# Editing a nanobody against acetolactate synthase

The starting design is a nanobody (VHH) that sits with all three binding loops, CDR1 to CDR3, against strands and loops of its target, an acetolactate synthase sequence from Rhodobacterales.

Target: MSRGIRHTAALGGILCWIGAATAAGQEEALAAVPSGLTLALMDKRIEAQPDGSDWARFRFVAPALAEGVGYDVVEGDFAHLCHEVALPDLQDRGRAVAQVVISLSSKELGFGEIQPEIIQFFEAFRIENDRCIWEAF

Starting design: EVQLVESGGGVVQPGGSLRLSCAASGFTFRHYMMYWYRQAAGIERELIATINSVFDPYYVDSVKGRFTISRDNSENTMYLQMNSLRAEDTGLYYCARRNTGNGKEFYWGQGTLVTVSS

This is the structural model for those sequences.
Amino acid sequence: MSRGIRHTAALGGILCWIGAATAAGQEEALAAVPSGLTLALMDKRIEAQPDGSDWARFRFVAPALAEGVGYDVVEGDFAHLCHEVALPDLQDRGRAVAQVVISLSSKELGFGEIQPEIIQFFEAFRIENDRCIWEAF
Amino acid sequence: EVQLVESGGGVVQPGGSLRLSCAASGFTFRHYMMYWYRQAAGIERELIATINSVFDPYYVDSVKGRFTISRDNSENTMYLQMNSLRAEDTGLYYCARRNTGNGKEFYWGQGTLVTVSS
Repeated sequence: MSRGIRHTAALGGILCWIGAATAAGQEEALAAVPSGLTLALMDKRIEAQPDGSDWARFRFVAPALAEGVGYDVVEGDFAHLCHEVALPDLQDRGRAVAQVVISLSSKELGFGEIQPEIIQFFEAFRIENDRCIWEAF
Repeated sequence: EVQLVESGGGVVQPGGSLRLSCAASGFTFRHYMMYWYRQAAGIERELIATINSVFDPYYVDSVKGRFTISRDNSENTMYLQMNSLRAEDTGLYYCARRNTGNGKEFYWGQGTLVTVSS
């Protein structure tokens, strides 16, 4: 009884690892996007909406978009990023949101900034029961 | 083929309003960020407003608070509501979509003319 508790508690490096595993897991999730393209998280934020709900925005840079990669190539990346990057991040921070918006841009942009030469794609997911639900508009 | 067709331009007094429409076809409209540009005589086309596929609008400072961009993905149509029109708003208004992968920067419509004069 005391041996089992000491082993589990002594291996509490698992608890210290939680924070580091979250950061490492995020990098692995980015490397595993279905398109195989290189992506980087540009920023993330929580925004209040007029209806009182919150949206989380996760913004990524995908340089290959500037080289003629179209939406069809990256279509599967949105759901992957919502499930494997956005949801784990929000759960780790204890944040509940009604929707997650995933964006991919060909080049880094400031939030709310627009540059016509930069290609951007956006997809929104409703969050229900800790799942990303891709809604057709 | 990608087609964008603007309508709703006309002649209006200063302080008046117009609503422009852009009918889109030849692509899955809901996936793409859409743009409004305008071009006055002797000037390069200038960005006016954008709207992305999740309905976030963007406006340049000169039209902010006077113009409202919107879209109806079920109708494959983008709109520009223009209020409090000024003489400097006179020009040819274009809707546009970014091009990916064929050398052009944008697909353009033919434009619709807006004239603000007393």

Every structure and outcome here is a computed prediction, with no affinity measurement behind it. Residues are numbered sequentially along each chain, not by an antibody scheme.

In CDR1, R30 forms a salt bridge with target E123, while H31 and Y32 rest on target Y71 and F121. CDR2 covers the target strand around F122, and CDR3 meets the target loop from P116 to I119. Each step edits the running best, initially this design.

## 1. F55E

Does F55E give tighter, looser or the same binding?

Prediction: Much looser. Binder F55 lies against target F137, and with glutamate there the complex has no reliable pose. A charged carboxylate is probably a poor partner for that nonpolar ring.

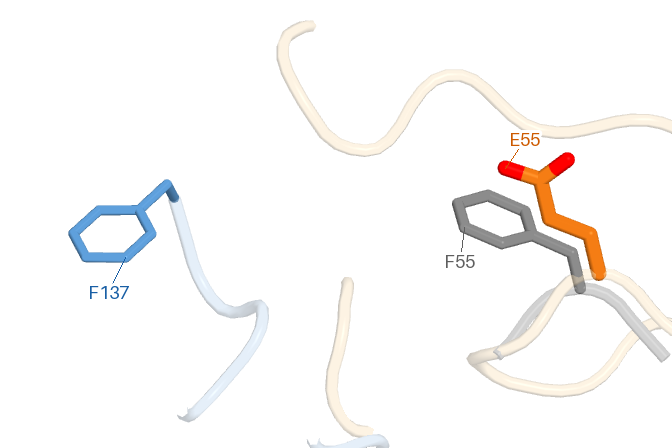
F55E beside target F137, with the old side chain gray, the new one orange and target residues blue. Dashes in these pictures mark polar contacts in a single prediction; the description keeps to bonds found in a majority of the models.

## 2. T100H

Is T100H affinity-enhancing, affinity-reducing or affinity-neutral?

Prediction: Affinity-reducing. In CDR3, threonine touches target I119, whereas histidine meets target G70. Binder H31 gains a hydrogen bond to target Y71, but binder R98 loses one to the backbone of target E117. The new contacts apparently fail to repay the losses.

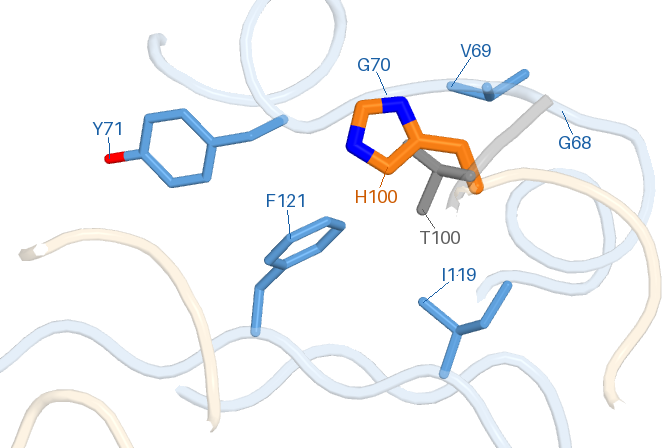
T100H among target G70, Y71, I119 and F121.

## 3. S53K

Is S53K likely to make the binder stickier?

Prediction: No, likely far less sticky. Binder S53 hydrogen-bonds to the backbone of target F122, and the lysine variant cannot be placed with confidence. A long, charged side chain probably fits badly so close to the strand.

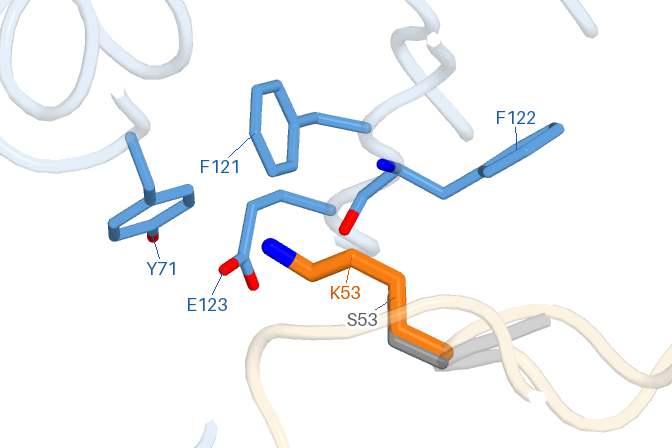
S53K laid onto the earlier pose, near target F121, F122 and E123.

## 4. S53I and Y58L

What effect do S53I and Y58L have on binding?

Prediction: Unfavourable; binding suffers greatly. These CDR2 edits remove the serine hydroxyl by target F122 and the aromatic ring on target I114. No dependable pose emerges, and either loss could be responsible.

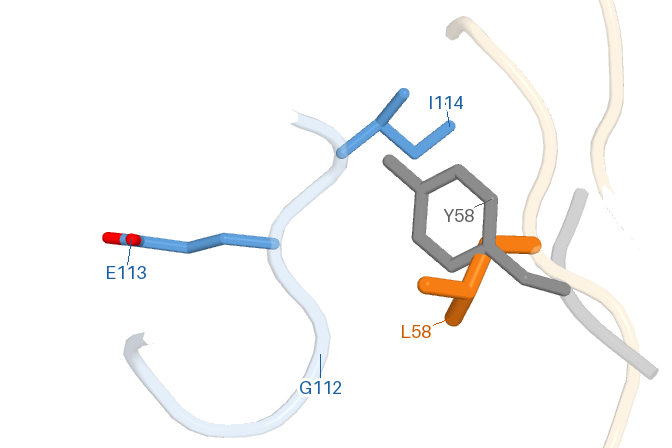
Y58L beside target G112, E113 and I114.

## 5. D56W, G101Q and F106W

Should the combination D56W, G101Q and F106W be avoided?

Prediction: Yes, binding drops sharply. Beforehand, binder D56 forms a salt bridge with target R57, while in CDR3, G101 grazes target G68 and F106 leans on target P116. The variant's placement is uncertain. Losing the charge pair and adding bulk are both plausible costs.

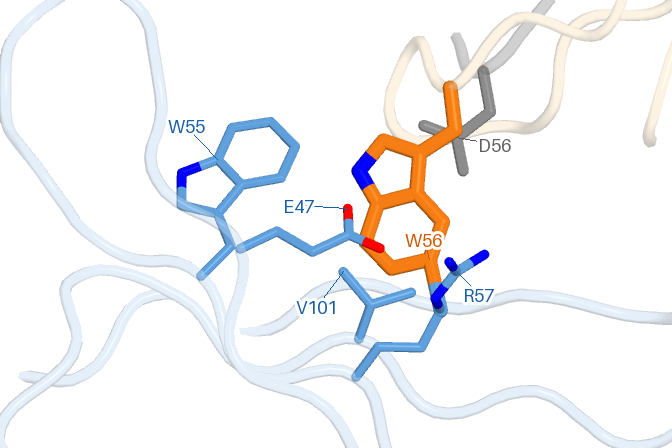
D56W near target E47, W55, R57 and V101.

## 6. G101P

Is G101P expected to enhance or reduce affinity?

Prediction: Expected to reduce it greatly. Binder G101 only brushes target G68, yet proline leaves no convincing pose. With so little contact to lose, the cause may be proline's restriction of the CDR3 backbone.

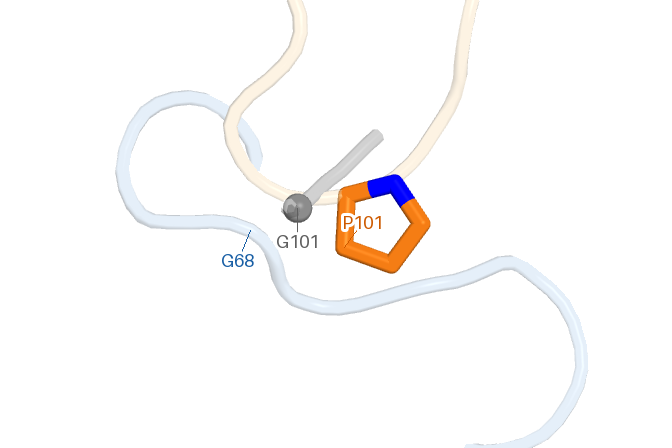
G101P beside target G68.

## 7. G101Q

What is the verdict on G101Q: tighter, looser or the same?

Prediction: Looser. Glutamine replaces the glycine near target G68, and the pose again becomes unreliable, which that faint contact does not explain. The penalty is smaller than in step 5, suggesting that one or both tryptophans add harm there.

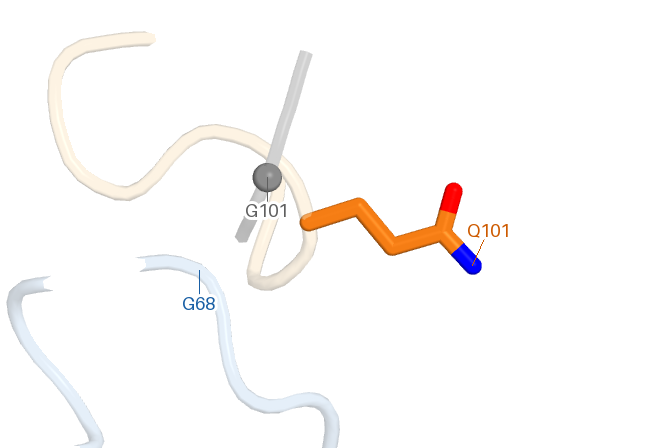
G101Q beside target G68.

## 8. Y32I, V54F and D56Y

Are Y32I, V54F and D56Y together affinity-enhancing, reducing or neutral?

Prediction: Strongly affinity-reducing. In the running best, binder Y32 meets target F121, V54 nestles against target F122, E123 and A124, and D56 pairs with target R57. The variant has no trustworthy pose. Lost ring packing, crowding and the missing charge could each contribute.

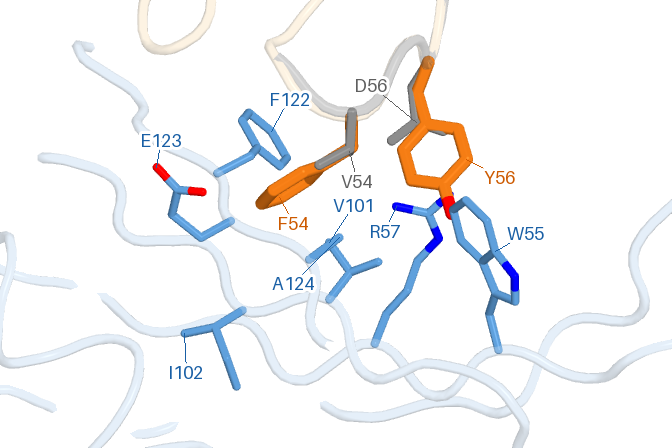
V54F and D56Y laid onto the earlier pose, near target R57, V101 and F122.

## 9. N52V, V54L and G101S

Are N52V, V54L and G101S likely to make the binder stickier?

Prediction: No, likely much less sticky. Binder N52 and V54 both sit against target F122, with G101 skimming target G68. The edited complex cannot be modelled confidently. CDR2 may fit the strand too closely for such reshaping, though no edit is isolated.

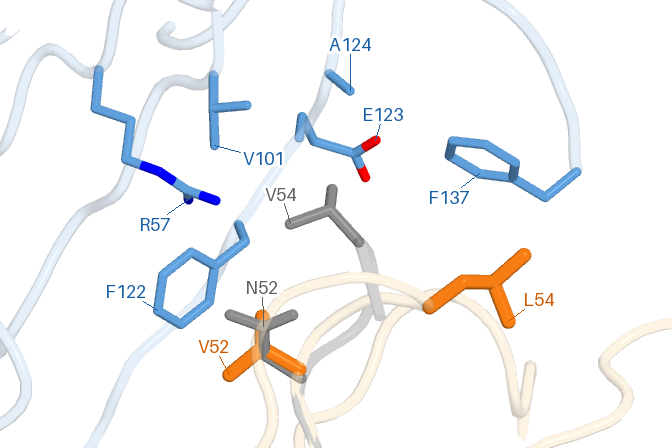
V54L and N52V laid onto the earlier pose, near target F122, E123 and A124.

## 10. H31Y, V54W and F106L

How do H31Y, V54W and F106L affect binding?

Prediction: Very unfavourably. The original residues contact target Y71, the F122 strand and P116, respectively, and the variant finds no clear placement. Tryptophan may be too large for the valine's space, but the other edits could also matter.

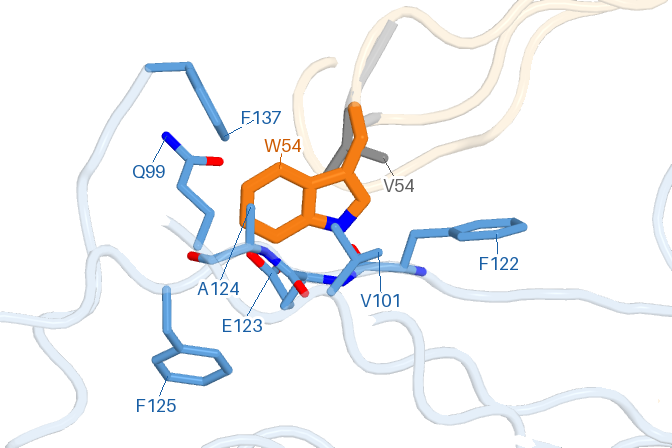
V54W laid onto the earlier pose, near target V101, F122, A124 and F137.

## 11. S53T and G103A

Should the pair S53T and G103A be avoided?

Prediction: No, it boosts binding. Threonine retains a hydroxyl and the hydrogen bond to target F122. In CDR3, glycine has no steady contact, while alanine lightly touches target A66, E117 and I119. Binder V54 also reaches target V101.

However, binder R98 and T100 leave target I119, and R98 loses its backbone bond to target E117. This mixed exchange singles out neither edit. Both carry forward into the new running best.

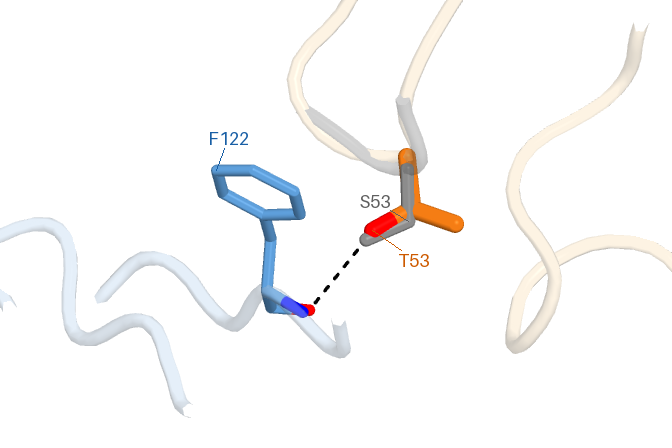
S53T beside target F122.

## 12. T53S, G101K and A103P

Are T53S, G101K and A103P expected to enhance or reduce affinity?

Prediction: Expected to enhance it. The restored serine keeps the bond to target F122, lysine only grazes target G68, and proline settles against target A66, G68 and I119. Binder R98 and T100 regain target I119, and binder H31 hydrogen-bonds to target E123, although binder N73 loses its contacts with target F137.

Proline may supply nonpolar surface and steady the loop, but its contribution is not isolated. All three edits carry forward.

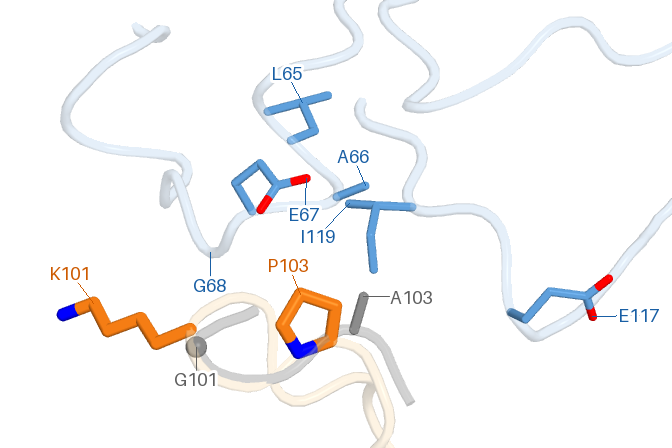
A103P and G101K near target A66, G68 and I119.

## 13. F106M

Does F106M give tighter, looser or the same binding?

Prediction: Tighter. Phenylalanine rests on target P116, whereas methionine makes no lasting target contact, and binder R98 stops packing against target E117. These contacts do not explain the gain. The edit joins the running best.

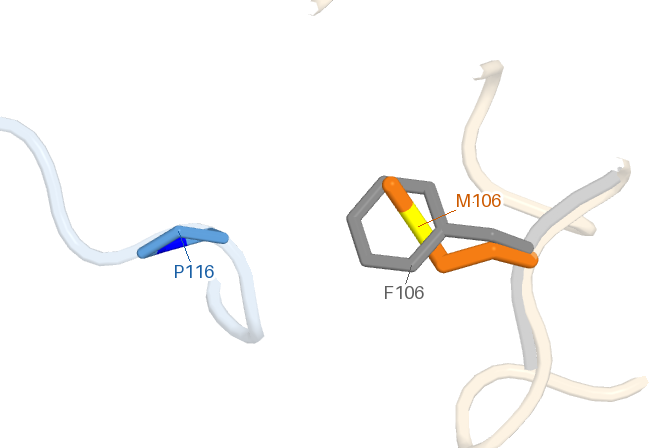
F106M beside target P116.

## 14. F55Y and K101T

Are F55Y and K101T together affinity-enhancing, reducing or neutral?

Prediction: Strongly affinity-reducing. Tyrosine loses phenylalanine's hold on target F137, while threonine, like lysine, merely brushes target G68. Alongside step 1, this suggests that polarity is unwelcome at binder position 55, though K101T may share the blame. Neither edit is kept.

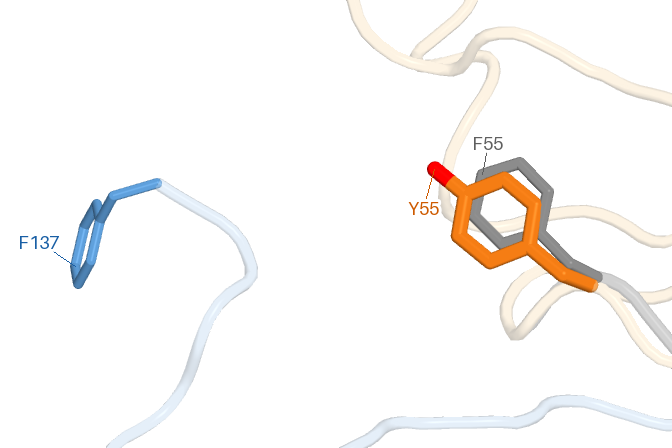
F55Y beside target F137.

## 15. M33F, V54I and Y58I

What effect do M33F, V54I and Y58I have on binding?

Prediction: Unfavourable; binding suffers greatly. In CDR1, F33 retains methionine's contacts with target Q120 and F122. Binder I54 keeps target V101, F122 and F137 but loses E123, while binder I58 touches target G112 as well as I114. Binder R30 gains a salt bridge to target E123 and packing against target A136.

The added contacts do not explain the drop, which may reflect a strained fit. The running best stands.

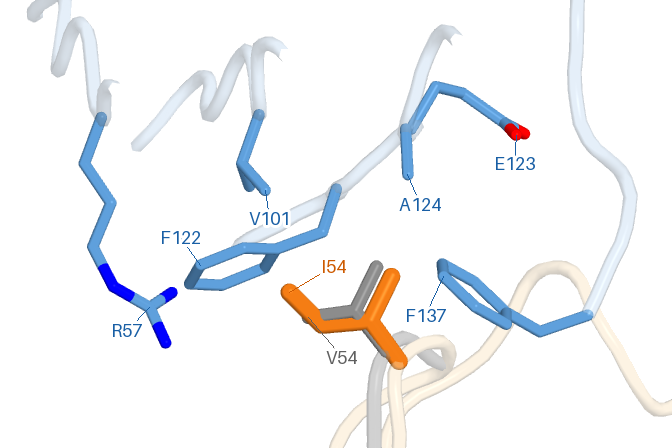
V54I among target V101, F122, E123 and F137.

## The overall best

The design from step 13 ranks highest, with predicted binding far better than the start. Its net edits are G101K, G103P and F106M, all in CDR3.

Final design: EVQLVESGGGVVQPGGSLRLSCAASGFTFRHYMMYWYRQAAGIERELIATINSVFDPYYVDSVKGRFTISRDNSENTMYLQMNSLRAEDTGLYYCARRNTKNPKEMYWGQGTLVTVSS

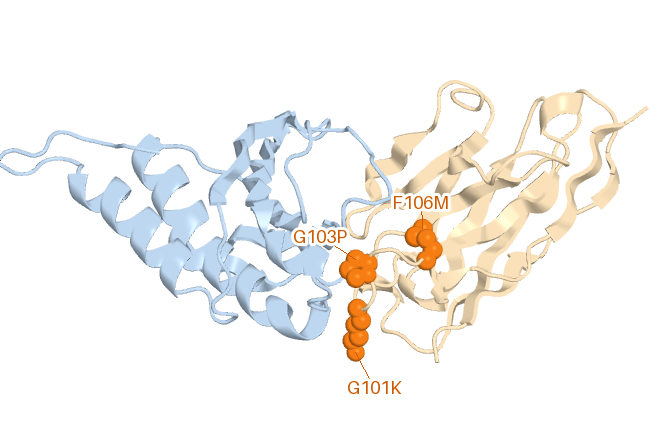
The whole final complex, target pale blue and binder pale orange, with side chains that differ from the start as orange spheres.

## What this target wants

Along the target's F122 strand, the predictions favor compact CDR2 residues: N52, a small hydroxyl side chain at 53 for the backbone hydrogen bond, and valine at 54. Around them, they favor nonpolar F55 on target F137, acidic D56 opposite target R57, and aromatic Y58 on target I114. Binder H31 hydrogen-bonds to target Y71 and E123, while binder Y32 and M33 cover target Q120 to F122.

At the target's loops, the favored design places binder Y35, L47 and R98 at target P116, and binder R98, T100 and P103 around target I119. Methionine is preferred to phenylalanine at binder position 106. Lysine at 101 appears acceptable alongside P103.

The predictions disfavor F55E, S53K, T100H, G101P and G101Q individually. Enlarging binder V54 or replacing D56 or Y58 also looks risky, although that evidence comes only from combined edits.